A tryptophan, flanked by a tyrosine and a phenylalanine, marks the hydrophobic site on the target, the response regulator MprA from Tautonia. The binder is a nanobody, numbered sequentially rather than by an antibody scheme. All structures and binding outcomes here are computed, and none is measured.

Target sequence: MAPRLLIVEDDFTLSEVWRTVFSARGWEVSVASSVAEGLARLDPAPDYLILDLQLPDGAGEAVLRRVRDSGLKTRVAVTTGSDDASRLAALEPEALFRKPVDVVDVWRLGSLSEAG

Starting nanobody: QVQLQESGGGLVQAGGSLRLSCAASGGEISFFNLAWFRQAPGKAREFAAGIKRRGGSTDYEDSVKGRFTISRDNAKNTMYLQMNSLKPEDTAVYYCAAASDFFDLDITDPENMQYWGKGTQVTVSS

Here is the predicted structure of the unmutated complex.
Amino acid sequence: MAPRLLIVEDDFTLSEVWRTVFSARGWEVSVASSVAEGLARLDPAPDYLILDLQLPDGAGEAVLRRVRDSGLKTRVAVTTGSDDASRLAALEPEALFRKPVDVVDVWRLGSLSEAG
Amino acid sequence: QVQLQESGGGLVQAGGSLRLSCAASGGEISFFNLAWFRQAPGKAREFAAGIKRRGGSTDYEDSVKGRFTISRDNAKNTMYLQMNSLKPEDTAVYYCAAASDFFDLDITDPENMQYWGKGTQVTVSS
């Protein structure tokens, strides 16, 4: 079965880079542009989540907390402009990308997706 | 973005010890699974030691178990490989490598690594 990816990102250009890379690899990709929309798309649970911590309707951390509180097995990568690595590590994401997100890193991550 | 630089290689007699360091910049090693790979002359690059981001569990190639110890110091953004009881067959270029934990991939496979150092030569004389 194709892996399911949820992208929660309000920057349309960046979200389309993520979508393009993973859709080209056969993933089922869904995009949300707000905390509220991200929360709504956690059912059915995605296998993977790429989550911007700065969203127009609040802090993206709320989506990650919902994933953990709901017991979902979703693996989470966060994107952020924040420099507080200790605070971000305490959120226990599987990965963190500091903005600006390098297109090369997106492509490398997409290439690794084929191993799973 | 993330850059890795090895140091601590050199020439050592059999039975001796070396400690390799891998300093990271452009990112925090606390977000990565980390590994050392080595490449002997004329051979493929092979896994030597790894340390997982979560739980800190370690894994070693069979021929180095009990002699090599991998560790990380997140405050110094540096990974280490302590190499004791060195043998001539340990002669190789040693590479540090890092991969995110996003896909939970096997860290013993070099194809799963995202970032690589340039390598440091270790030569063990008989």

Every replacement is made in the nanobody's baseline, the best design so far, beginning with this sequence.

## Mutant 1

What happens when CDR3 takes phenylalanine 102 to leucine and phenylalanine 103 to tyrosine? The pair is predicted to diminish binding sharply. In the baseline, Phe102 rests against target Tyr48, Ile50 and Ala77, while Phe103 meets target Phe22, Trp27 and Leu112. The mutant has no reliable pose. Either a lost ring or an added hydroxyl could upset this hydrophobic fit.

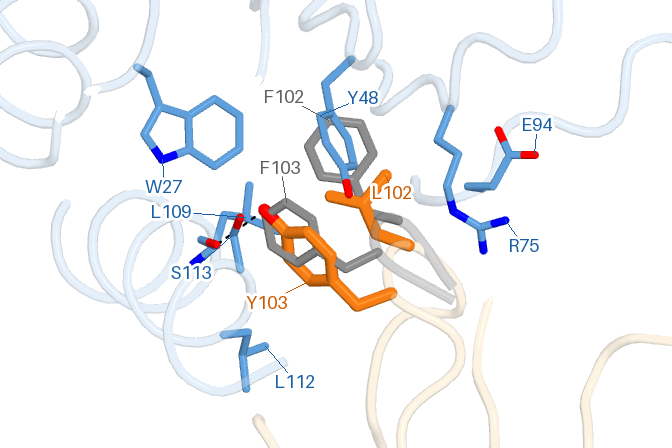
Phenylalanine 102 to leucine and phenylalanine 103 to tyrosine near target Trp27 and Tyr48, with old side chains gray, new ones orange and target residues blue. Each close-up shows one of several predicted models, with close polar atoms joined by dashes; some don't hold up in repeat predictions, and the text doesn't count them.

## Mutant 2

How does aspartate 101 to leucine, in CDR3, fare? It ranks far lower. Asp101 forms a salt bridge and a backbone hydrogen bond with target Arg75, and lies against target Glu94. The mutant cannot be placed with confidence, perhaps because leucine suits these charged neighbors poorly.

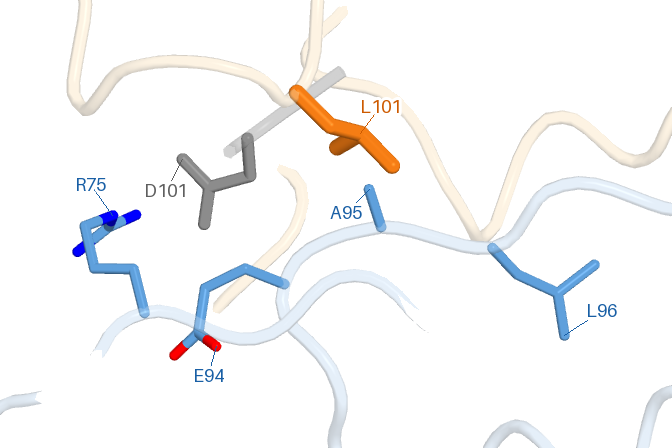
Aspartate 101 to leucine, overlaid on the baseline pose, near target Arg75 and Glu94.

## Mutant 3

What does serine 100 to threonine do in CDR3? It is expected to enhance affinity, and becomes the baseline. Serine grazes target Ala95 and Leu109, and threonine brushes Leu112 as well. The extra methyl group may fill a small nonpolar gap.

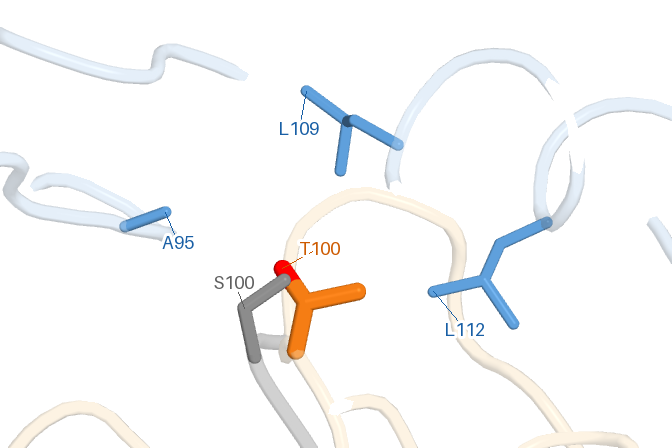
Serine 100 to threonine beside target Ala95, Leu109 and Leu112.

## Mutant 4

What follows from phenylalanine 102 to glutamine with glutamine 114 to tyrosine, both in CDR3? The result is a much poorer predicted binder. Phe102 had nestled against the target's strands and Gln114 against target Leu112, but now no convincing pose emerges. An amide in the ring's hydrophobic seat is a plausible cause, though the tyrosine may contribute.

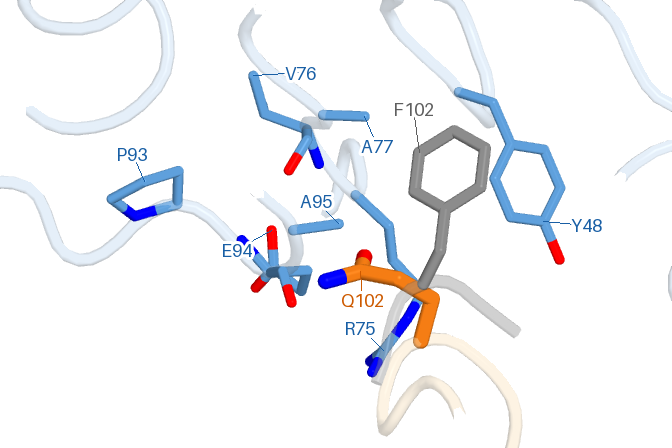
Phenylalanine 102 to glutamine, overlaid on the baseline pose, near target Tyr48, Val76 and Ala77.

## Mutant 5

How do phenylalanine 32 to leucine in CDR1 and glutamine 114 to leucine in CDR3 compare with the baseline? Together they are predicted to boost binding, and both are kept. Position 32 has no lasting target contact either way. Leu114 retains the contact with target Leu112, leans on target Arg108 and hydrogen-bonds to it through the backbone. The binder's Gln1 gains hydrogen bonds to target Pro100 and Asp105, while Phe102 loses target Leu109. Leucine plausibly suits this helix face, but neither replacement can claim the credit alone.

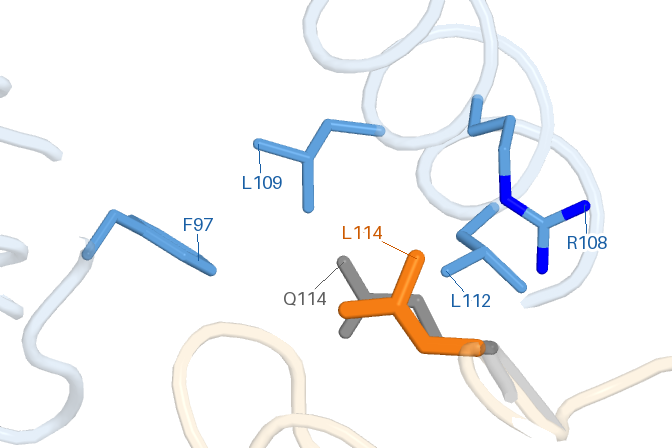
Glutamine 114 to leucine near target Phe97, Arg108 and Leu112.

## Mutant 6

Does methionine 113 to isoleucine, in CDR3, matter? The mutant ranks about level, so methionine stays. Met113 makes no consistent contact and isoleucine only skims target Leu112, suggesting a peripheral position.

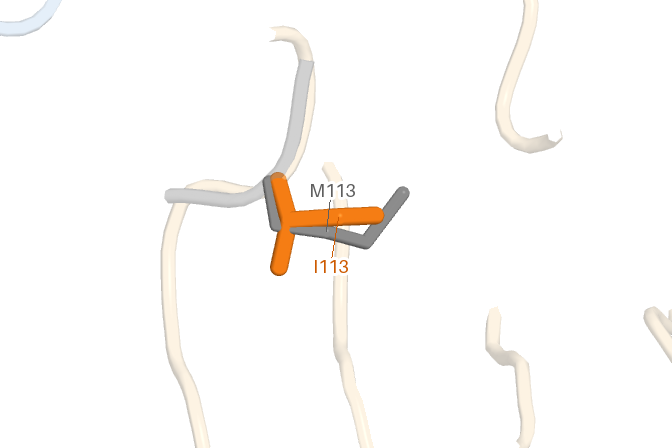
Methionine 113 to isoleucine, with no target residue near enough to be drawn.

## Mutant 7

What about phenylalanine 31 to isoleucine in CDR1 with phenylalanine 103 to asparagine? They are expected to reduce affinity greatly. Ile31 still meets target Pro93 and Leu96, trading Ala95 for Ala89. Asn103 loses target Phe22, Trp27 and Leu112 and merely grazes the ring's other partners. That vacated hydrophobic surface is the likelier cause, although the two replacements are not separated.

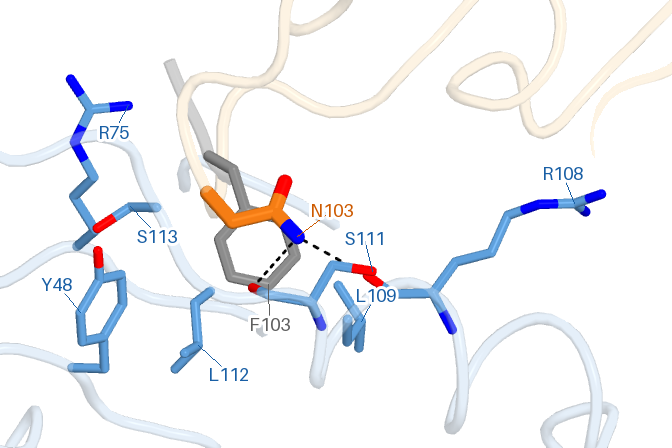
Phenylalanine 103 to asparagine near target Tyr48, Leu109 and Leu112.

## Mutant 8

Where do phenylalanine 31 to tyrosine and phenylalanine 103 to arginine leave the design? It ranks lower. Tyr31 keeps target Pro93 and Leu96 but loses Ala95. Arg103 lies along target Trp27 and Tyr48 and hydrogen-bonds to the backbone of target Leu109 and Ser111, yet gives up Phe22 and Leu112. Its long chain may stand in for the ring only partly, and the tyrosine's share is unknown.

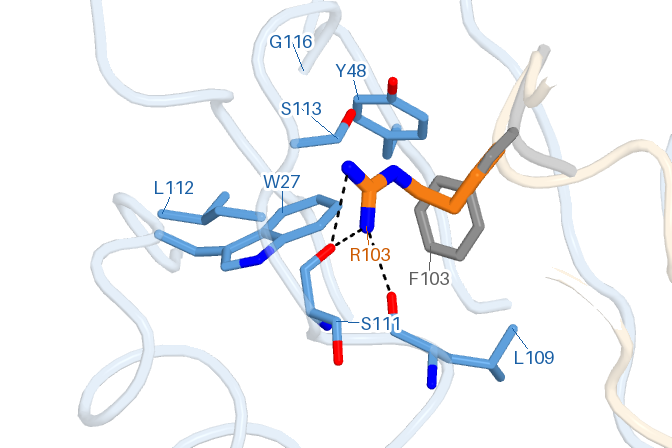
Phenylalanine 103 to arginine near target Trp27, Tyr48, Leu109 and Ser111.

## Mutant 9

What is the effect of arginine 54 to lysine in CDR2 with leucine 114 to arginine? Predicted binding is greatly diminished. In the baseline, Arg54 forms a salt bridge with target Glu92, and Leu114 sits against target Arg108 and Leu112. The mutant yields no dependable pose. Lysine preserves its position's charge, whereas Arg114 might repel target Arg108, but either could be responsible.

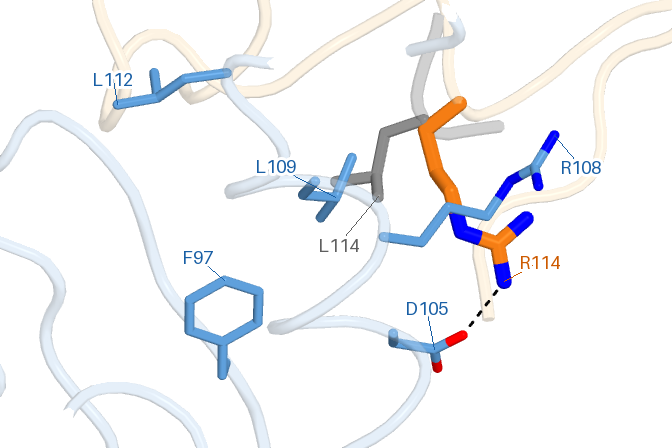
Leucine 114 to arginine near target Arg108 and Leu112.

## Mutant 10

How does CDR2 respond to arginine 53 to glutamine? Expected affinity is essentially unchanged, and arginine remains. Both residues hydrogen-bond to the backbone of target Pro93, so the positive charge appears dispensable.

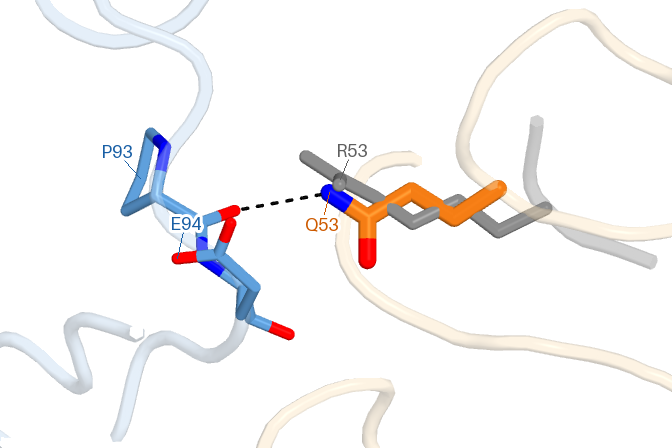
Arginine 53 to glutamine beside target Pro93 and Glu94.

## Mutant 11

What comes of threonine 100 to tyrosine? It makes a far poorer predicted binder. Tyrosine presses on target Ala95 and Phe97, which threonine only brushes, but loses the light contacts with target Leu109 and Leu112. The binder's Gln1 also loses its hydrogen bonds to target Pro100 and Asp105. A gap that accepts a methyl group may be too tight for a ring.

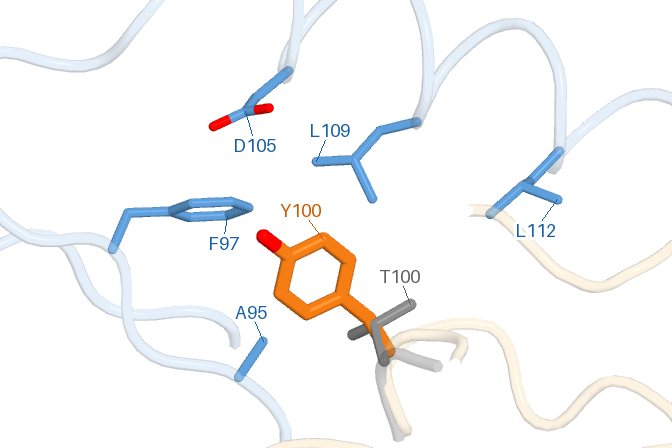
Threonine 100 to tyrosine near target Ala95, Phe97 and Leu109.

## Mutant 12

How does phenylalanine 31 to tyrosine fare alongside threonine 100 to arginine? This mutant ranks much lower. Phe31 and Thr100 both lie by target Ala95 in the baseline, but the new pose is too uncertain to read. Crowding at position 100 would agree with mutant 11, though Tyr31 may also play a part.

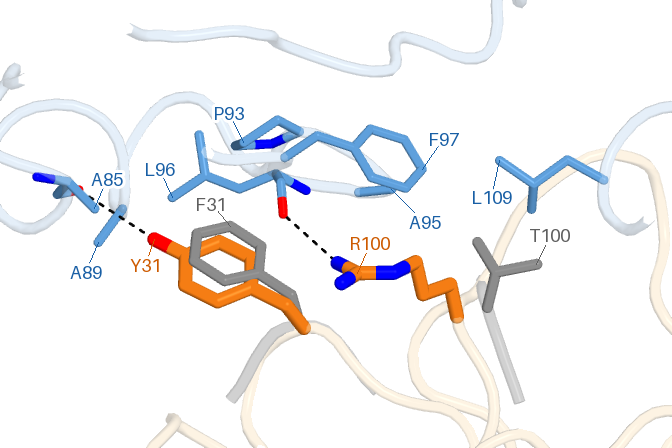
Phenylalanine 31 to tyrosine and threonine 100 to arginine near target Pro93, Ala95 and Phe97.

## Mutant 13

What do methionine 113 to phenylalanine and leucine 114 to tryptophan bring? They are predicted to diminish binding steeply. Phe113, like methionine, makes no regular target contact. Trp114 keeps target Arg108 and Leu112 and reaches Asp105, but the backbone hydrogen bond to Arg108 disappears. The added bulk may shift the loop, though the contacts cannot show which ring is responsible.

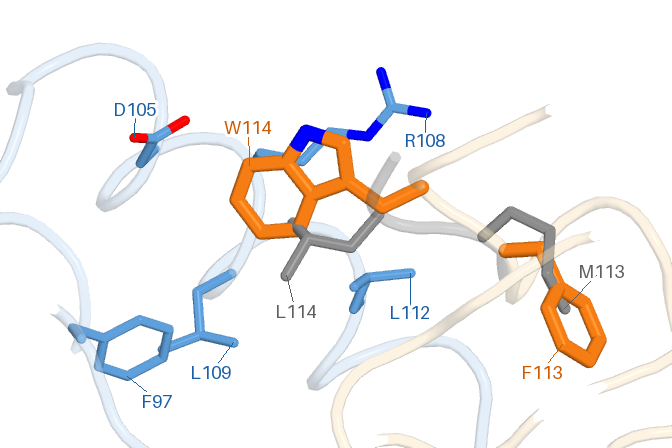
Methionine 113 to phenylalanine and leucine 114 to tryptophan near target Asp105, Arg108 and Leu112.

## Mutant 14

What results from glycine 26 to arginine in CDR1 with phenylalanine 102 to tryptophan? Expected affinity is greatly reduced. Gly26 grazes target Arg98, whereas Arg26 has no settled contact. Trp102 touches more than phenylalanine does, adding target Phe22, Trp27, Leu49 and Leu109. Meanwhile, the binder's Asp101 loses its salt bridge to target Arg75, and Leu114 its hydrogen bond to target Arg108. The larger ring may displace its neighbors, or losing the flexible glycine may strain CDR1.

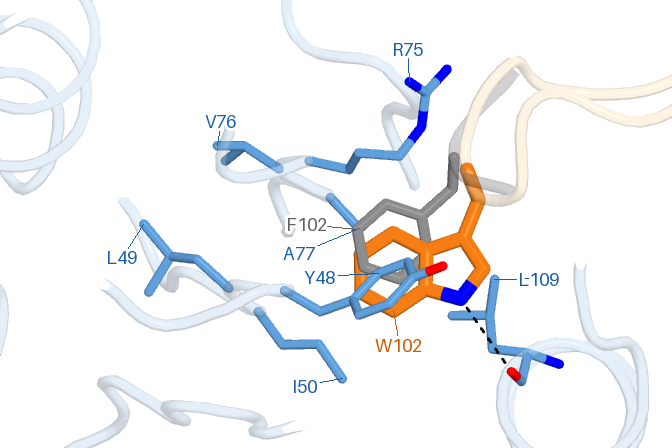
Phenylalanine 102 to tryptophan among target Tyr48, Leu49, Ile50 and Leu109.

## Mutant 15

How does leucine 114 to asparagine compare? It ranks far below the baseline. Leucine's close contacts with target Arg108 and Leu112 fade to glancing ones, and its backbone hydrogen bond goes, along with the binder's Gln1 bonds to target Pro100 and Asp105. Asparagine is probably too polar, and too compact at its nonpolar base, to cover this surface.

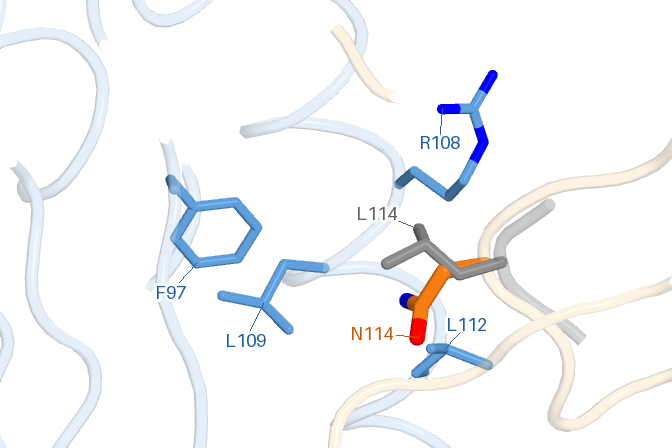
Leucine 114 to asparagine near target Arg108, Leu109 and Leu112.

## Mutant 16

What happens with glutamate 28 to threonine in CDR1 and alanine 99 to lysine in CDR3? The mutant is a better predicted binder, and both replacements are kept. Glu28 skims target Ala85 and Arg98, whereas Thr28 settles against target Asp83. Position 99 has no stable target contact before or after. The binder's Phe31 gains target Leu88 and Thr100 closes in on target Ala95, although Asp101 loses its salt bridge. Removing a negative charge near Asp83 may help, but the lysine could matter indirectly.

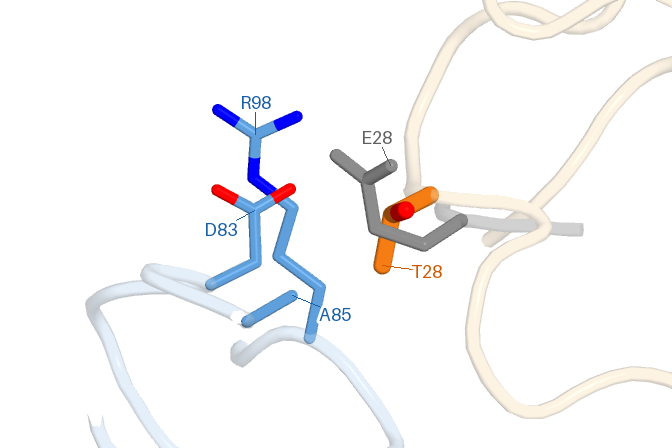
Glutamate 28 to threonine near target Asp83, Ala85 and Arg98.

## What the predictions favor

Mutant 16 is the best design overall, ranking far higher than the start, with a confidently modelled interface. It carries Thr28, Leu32, Lys99, Thr100 and Leu114.

Final nanobody: QVQLQESGGGLVQAGGSLRLSCAASGGTISFLNLAWFRQAPGKAREFAAGIKRRGGSTDYEDSVKGRFTISRDNAKNTMYLQMNSLKPEDTAVYYCAAKTDFFDLDITDPENMLYWGKGTQVTVSS

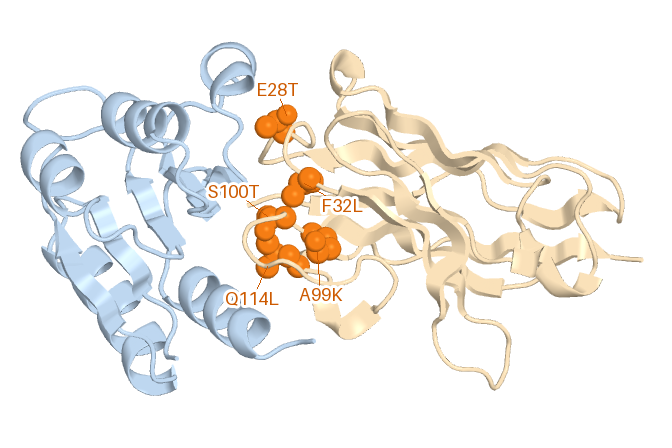
The final complex, with the target pale blue, the binder pale orange and side chains that differ from the start as orange spheres.

The predictions favor phenylalanines at binder positions 102 and 103, covering the target's hydrophobic patch from Ile50 and Tyr48 to Trp27 and Leu112. Every mutant altering either ranks lower, although each carries two replacements. Beside them, binder position 100 prefers a small threonine, and position 114 a leucine against target Arg108 and Leu112. Binder position 101 favors aspartate over leucine near target Arg75 and Glu94, even though the best design lacks its salt bridge.

At the edges, the binder's Phe31 covers target Leu88, Pro93 and Leu96, and Arg54 pairs with target Glu92. Binder position 53 accepts glutamine, and 113 accepts isoleucine. The predictions argue against bulk at position 100, leucine at 101 and asparagine at 114, and, less directly, against polar or oversized side chains in place of the two central phenylalanines.